How does a binder grip a surface that mixes small, nonpolar side chains with charged glutamates? It must fit the former closely while giving the latter polar partners to replace the water it displaces. Our target, a NIL domain protein from Acidimicrobiaceae, poses this problem across a helix and its neighbouring strands.

Target sequence: MAHQRVKLIYPPGLVTQPVLAHLALDHRVMADIRRANVEDGTGWLVCELEGDAIDLTSGLAWLVEIGVEVESLGDVVES

Starting nanobody: DVQLQASGGGSVQAGGSLRLSCVASQNIYDLLAMGWYRQVPGSQRERVALISRRGSDLAGSVEGRFTISRDNAKNSIYLQMNNLKPEDSAVYYCRAFAGTSYWGQGTQVTVSS

Co-folded model of the target and the binder:
């Protein structure tokens, strides 16, 4: 299993969609949400993604393909 | 911004091989991933291959025939395409993932029967 801590920044309109559910069902990547904000027509999540290395790679690419901005936070960023 | 320059397309007979190259304008070690996509007229771009520091993933239709690799020193990725088939004919695009994503220009691959 590989782990990637990220900030996911949702474009307008995508906030109302079940992005994490699709990530889990279609890409086998589980998200552990650490922080979230979805109030002002914008949405972002800070979460840790977990999956096999191939699945994590394809899942991150898929997030970007649907319009989510994916910022890697890495372990150093949280300290 | 990440700028990408793809090369290596061309025409080959079925069963032949080509190698595509894509050079990035910055250190590819720090990118989330890079990959190759292809598009035939009238269709959406389809993902062919992805590569990251963690590993690589190939579309099922090309698995066993194509190989993706990276050379961090040259800031480049490569797609080795073997046993090419007419259905592999498409414009191939390099893509890099860094927050959002960036596309290179397409390079045409044409496979004759």
């Amino acid at each position: 299993m590989a782990h990637q801590r990220v900030k996911l920044i949702y474009p307008p309109g995508l906030v109302t969609q079940p992005v994490l559910a699709h990530l889990a069902l279609d890409h086998r990547v589980m998200a552990d949400i650490r922080r979230a904000n979805v109030e002002d027509g914008t949405g972002w999540l800070v979460c840790e993604l977990e999956g096999d290395a191939i699945d994590l790679t394809s899942g991150l690419a898929w997030l970007v393909e649907i319009g989510v901005e994916v910022e890697s936070l890495g372990d150093v960023v949280e300290s | 911004d990440v700028q990408l320059q793809a090369s290596g397309g061309g025409s080959v007979q079925a069963g032949g091989s080509l190698r595509l190259s894509c050079v990035a304008s910055q250190n590819i070690y720090d990118l989330l991933a890079m990959g190759w996509y292809r598009q035939v007229p009238g269709s959406q771009r389809e993902r062919v291959a992805l590569i990251s520091r963690r590993g690589s993933d190939l579309a099922g239709s090309v698995e066993g025939r194509f190989t993706i690799s990276r050379d961090n020193a040259k800031n480049s990725i490569y797609l080795q395409m073997n046993n090419l088939k007419p259905e592999d004919s498409a414009v191939y695009y390099c893509r890099a993932f860094a927050g959002t994503s960036y596309w290179g220009q397409g390079t045409q691959v044409t496979v004759s029967s």

Every structure and binding change here is a computational prediction, not an observation. Numbering runs sequentially along each chain, without an antibody scheme. Substitutions are always in the binder, and each mutant is compared with the template, the best design so far.

At the start, binder Y37, R47 and R95 surround target E65 with a hydrogen bond and salt bridges. Binder L50, S52 and D57 in CDR2 and F97 in CDR3 lie against the helix, while binder L32, G99 and T100 meet an adjacent strand.

The binder bearing R54V and T100K is predicted to perform like the template, which we keep. In CDR2, valine gives up arginine's hydrogen bonds to target Q4 and the H3 backbone, but still touches target A53 and reaches V76. Binder K100 rests against target E69, as threonine does. The lost bonds may be dispensable, or compensated.

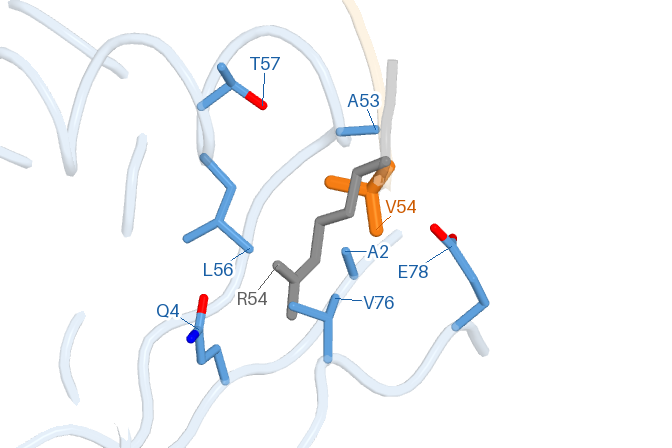
R54V near target Q4, A53 and V76, with the old side chain gray, the new one orange and target residues blue. Only one of the repeated predictions is pictured each time, with dashes for its possible hydrogen bonds; the text follows the consensus of the predictions, so the two can differ.

For D57E with F97Y, the prediction is greatly improved binding, and this mutant becomes the template. Binder E57 keeps the contact with target I54. Y97 still covers target A61 and V64, and now also touches and hydrogen-bonds to E65. A ring tipped with a hydroxyl plausibly suits a nonpolar patch ending in a carboxylate, although the pair does not isolate its contribution.

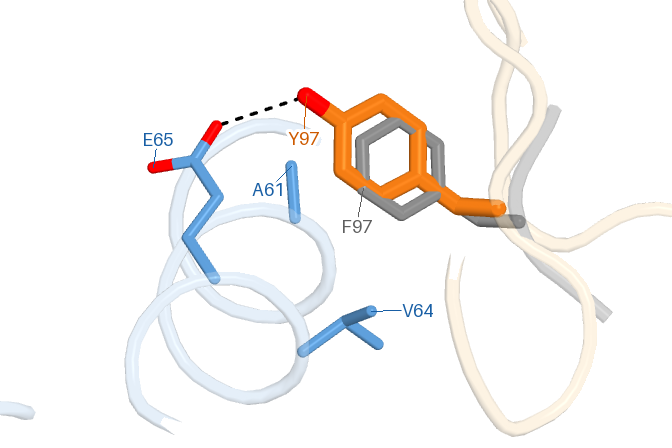
F97Y beside target A61, V64 and E65.

If we introduce G99F, we expect much looser binding. In the template, this CDR3 glycine makes a backbone hydrogen bond to target V70. The mutant cannot be placed reliably, so contacts offer no explanation; perhaps a rigid, nonpolar ring is ill suited to this acidic strand.

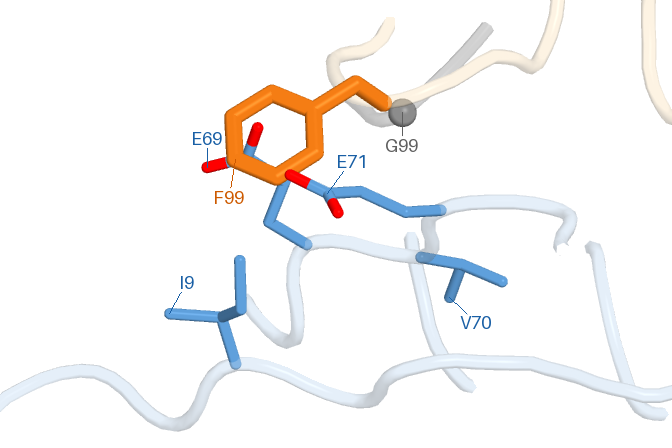
G99F overlaid on the template's pose, near target E69, V70 and E71.

The predicted affinity of the G99R mutant, set against the template, comes out ahead, and we carry it forward. Arginine preserves the backbone bond to target V70, lies along E69 and forms a salt bridge with E71. Position 99 can therefore hold a large side chain, and flexibility and positive charge probably distinguish arginine from phenylalanine.

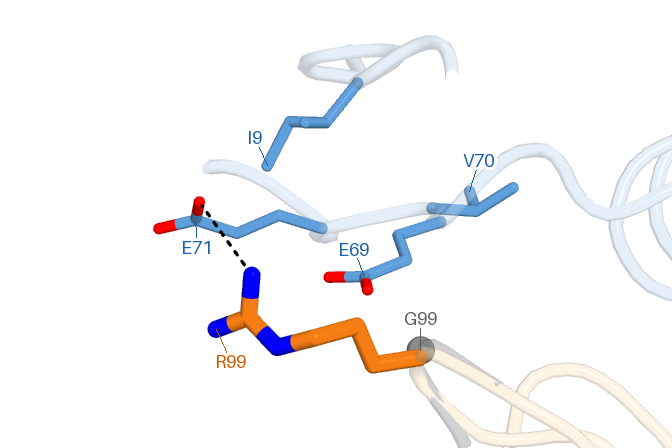
G99R beside target E69, V70 and E71.

The binder bearing T100R roughly matches the template in predicted binding and is not adopted. Arginine retains the contact with target E69 and adds a salt bridge to it. Note that an extra ion pair need not pay: its attraction may only offset the cost of shedding water and immobilizing a long side chain.

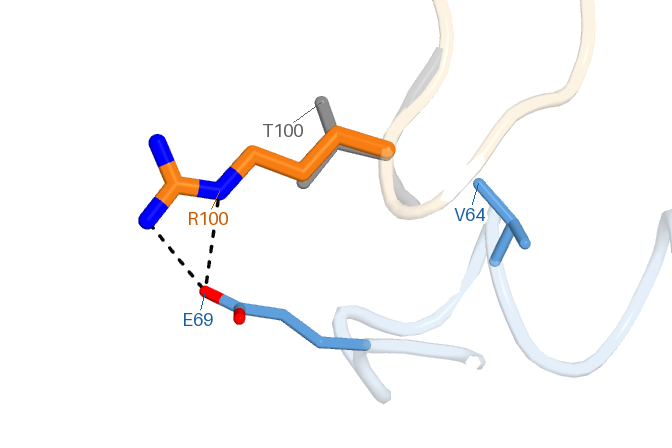
T100R near target V64 and E69.

For R54D with R99S, the computed verdict is greatly weakened binding. Binder D54 touches only target A53, losing the hydrogen bonds to H3 and Q4. S99 keeps the backbone bond to target V70 but loses the E71 salt bridge. Binder R53 and T100 also release target Q4 and E69, respectively. Either substitution could be responsible, and both remove positive charge opposite an acidic target.

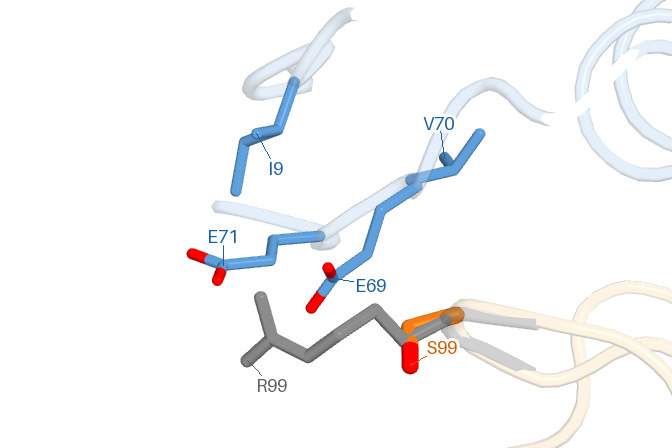
R99S beside target E69, V70 and E71.

If we introduce R53K and G55A, we see tighter modelled binding, and both enter the template. Within CDR2, lysine gives up arginine's hydrogen bond to target Q4 and finds no lasting partner. Binder A55 settles against target A53 and I54, where glycine only grazes I54. The added methyl may outweigh the lost bond, but neither substitution is tested alone.

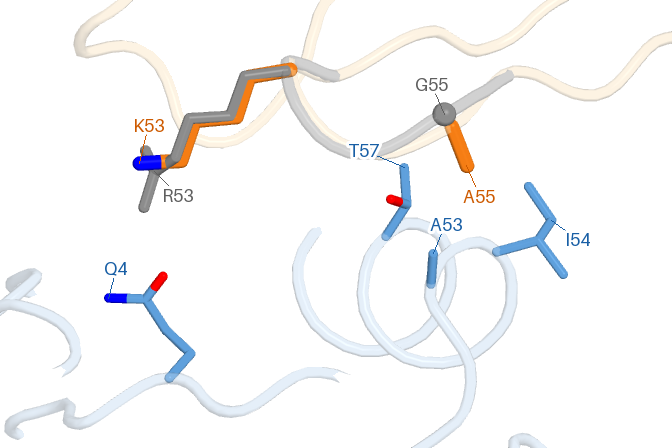
G55A and R53K near target Q4, A53 and I54.

The computed affinity of the R95K, S101Y mutant comes out about even, so the template stands. In CDR3, lysine maintains the salt bridge to target E65, and tyrosine contacts target V64 and E65, where serine hardly reaches V64. Meanwhile, binder R47 loses its salt bridge to that glutamate, so gains and losses may cancel.

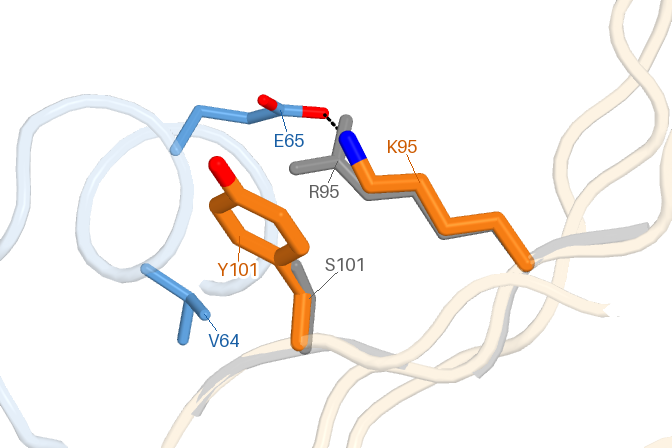
S101Y and R95K beside target V64 and E65.

The binder bearing L50F and S56T is predicted to fall far short of the template. Binder L50 normally nestles against target T57, S58 and A61, whereas S56 only brushes target I54. No dependable arrangement emerges for the mutant. Crowding of the helix by phenylalanine is a reasonable guess, but remains one.

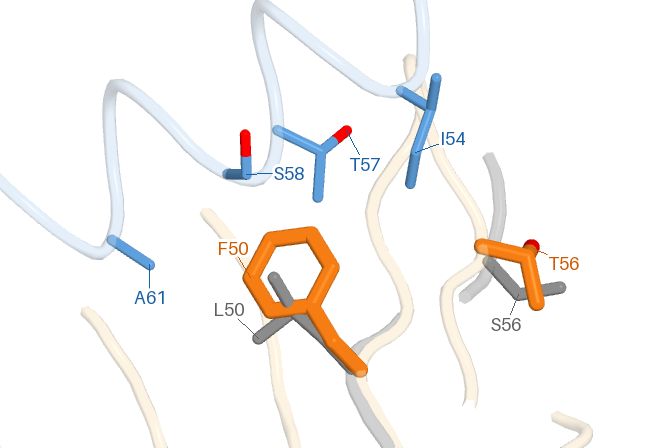
L50F and S56T overlaid on the template's pose, near target I54, T57, S58 and A61.

For S56D with Y97H, the prediction is weakened binding. Binder position 56 stays at the fringe of target I54. Histidine reproduces tyrosine's contacts, including the hydrogen bond to target E65, and binder R95 even gains packing against that glutamate. The contacts do not explain the decline, though a smaller, more polar ring might cover the helix less well.

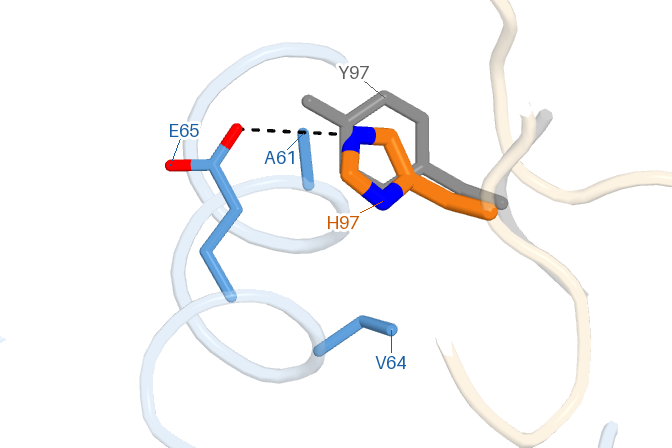
Y97H beside target A61, V64 and E65.

If we introduce I51S, we expect roughly steady binding, and the template is retained. Both isoleucine and serine at this CDR2 position make only glancing contact with target T57. That is probably why so marked a chemical change matters so little to the interface.

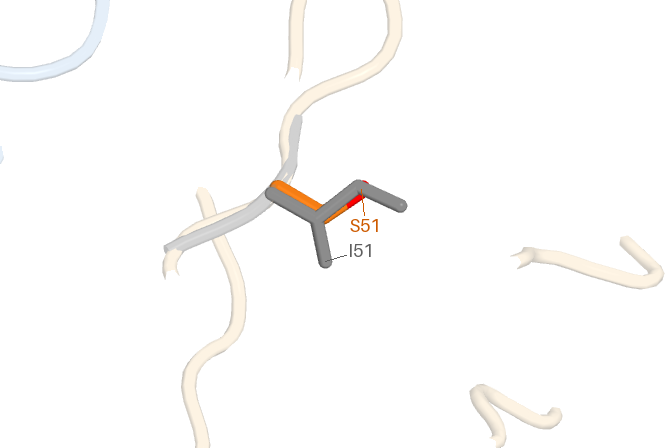
I51S, with no target residue close enough to be drawn.

The predicted affinity of the A33G, Y97E mutant comes out far behind the template's. Binder A33, in CDR1, scarcely meets target T57, while Y97 spans target A61, V64 and E65. The mutant's placement is uncertain, but we can suspect that exchanging the ring for a carboxylate sacrifices packing and repels target E65.

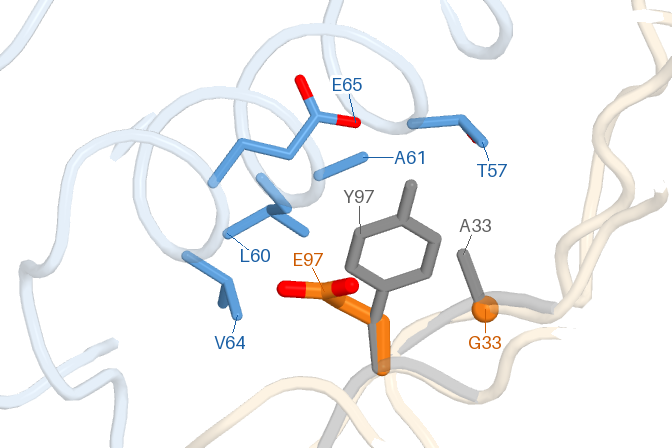
Y97E and A33G overlaid on the template's pose, near target T57, A61, V64 and E65.

The binder bearing E57S and Y97M underperforms the template by a wide computed margin. Serine no longer holds target I54 as glutamate does. Methionine still covers target A61 and V64, but neither touches nor hydrogen-bonds to E65. With contacts lost at both ends of the helix, we cannot apportion the damage.

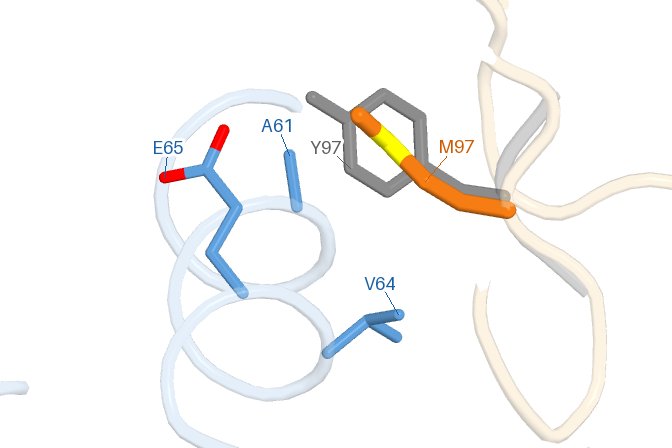
Y97M beside target A61, V64 and E65.

For A55W with T100M, modelled binding is much weaker. In the template, binder A55 fits against target A53 and I54, and binder T100 against target E69. The mutant yields no trustworthy complex to compare. Tryptophan may overfill a space that suits a methyl, although methionine could also contribute.

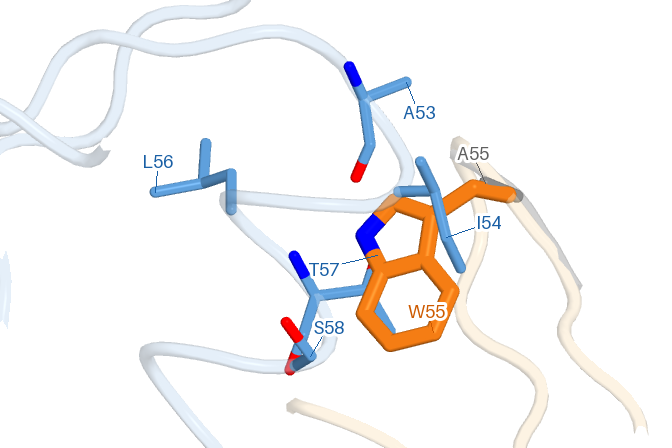
A55W overlaid on the template's pose, near target A53, I54 and T57.

If we introduce S52G and S56D, predicted binding holds about steady, and we keep the template. Glycine loses serine's hydrogen bond to target T57, while binder D56 remains marginal. The loop finds other partners: binder R54 leaves target H3, Q4 and A53 for V76, and binder K53 pairs with target D75. These new contacts may compensate.

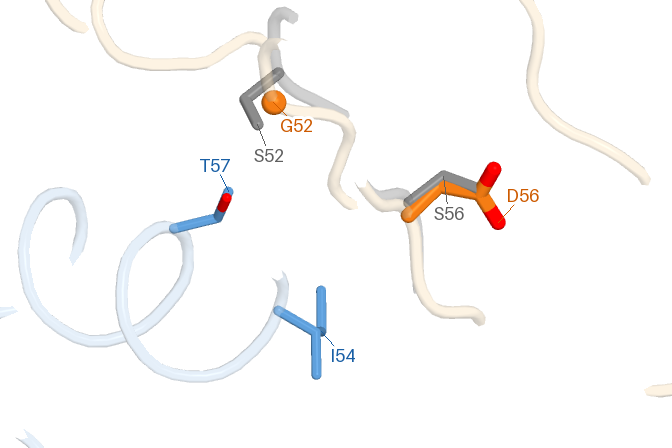
S52G and S56D near target I54 and T57.

Set against the template, the A33Q mutant comes out far behind in computed affinity. Alanine here only skims target T57, and with glutamine no convincing bound structure is found. A residue making little contact may still have little room, so the longer side chain could be obstructing the helix.

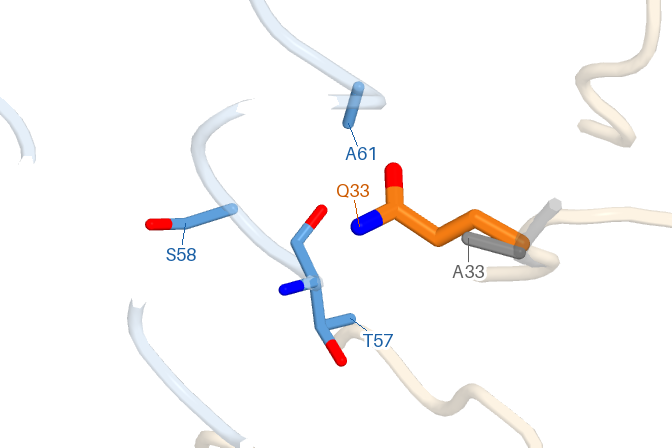
A33Q overlaid on the template's pose, near target T57, S58 and A61.

The binder bearing S56K and Y97I is predicted to do far worse than the template. Lysine, like serine, hardly engages target I54. Isoleucine keeps target A61 and V64 but loses E65, and binder Y37, R47 and R95 all lose their bonds to that glutamate too. This suggests that tyrosine helps organize the surrounding polar network.

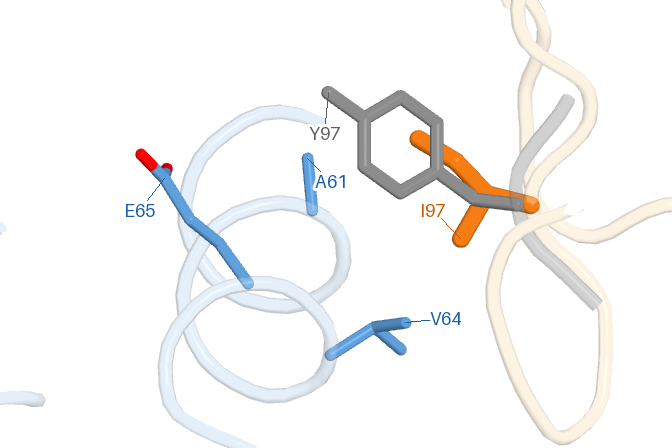
Y97I beside target A61, V64 and E65.

For L50I with Y97L, the prediction is sharply weakened binding. Binder I50, branched closer to the backbone than leucine, keeps target T57 but loses S58 and A61. L97 touches only target A61 and V64, and the network around E65 again comes apart. Both losses may matter; conserving hydrophobicity does not guarantee conserving fit.

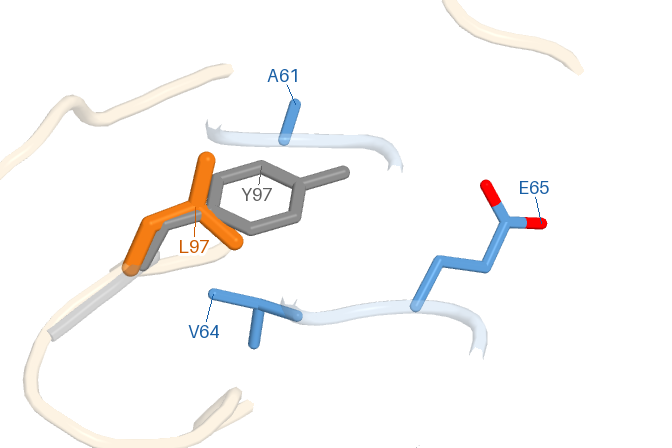
Y97L beside target A61, V64 and E65.

The best design overall carries R53K, G55A, D57E, F97Y and G99R. It is predicted to bind far better than the starting nanobody, with a confidently modelled interface.

Final sequence: DVQLQASGGGSVQAGGSLRLSCVASQNIYDLLAMGWYRQVPGSQRERVALISKRASELAGSVEGRFTISRDNAKNSIYLQMNNLKPEDSAVYYCRAYARTSYWGQGTQVTVSS

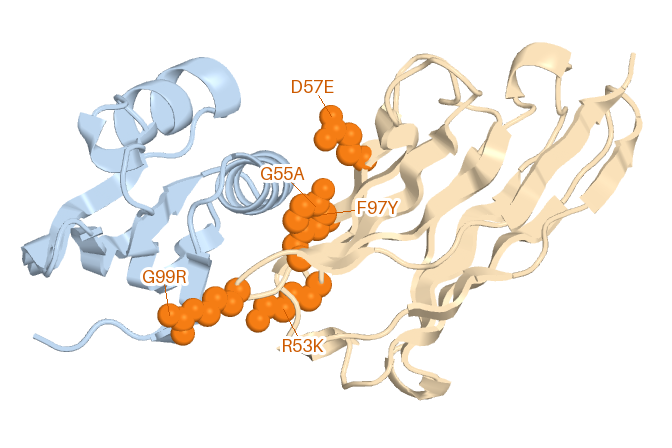
The final complex, with the target pale blue, the binder pale orange and side chains that differ from the start as orange spheres.

What does this target want? The predictions favor surrounding target E65 with hydrogen-bond donors and positive charges, supplied by binder Y37, R47, R95 and Y97. Tyrosine at 97 also covers the helix, and every mutant replacing it fares worse, though always alongside another substitution. At binder position 99, they favor arginine, which keeps the backbone bond to target V70 and, in the final complex, bridges to both E69 and E71.

Along the helix, the favored design has binder L50 and E57 for packing and small alanines at 33 and 55. Binder positions 51 to 54 and 100 appear more forgiving. The predictions argue against added bulk at 33 and phenylalanine at 99, and, less directly, against large rings at 50 or 55, acidic residues at 54 or 97, and substitutions that strip target E65 of its partners.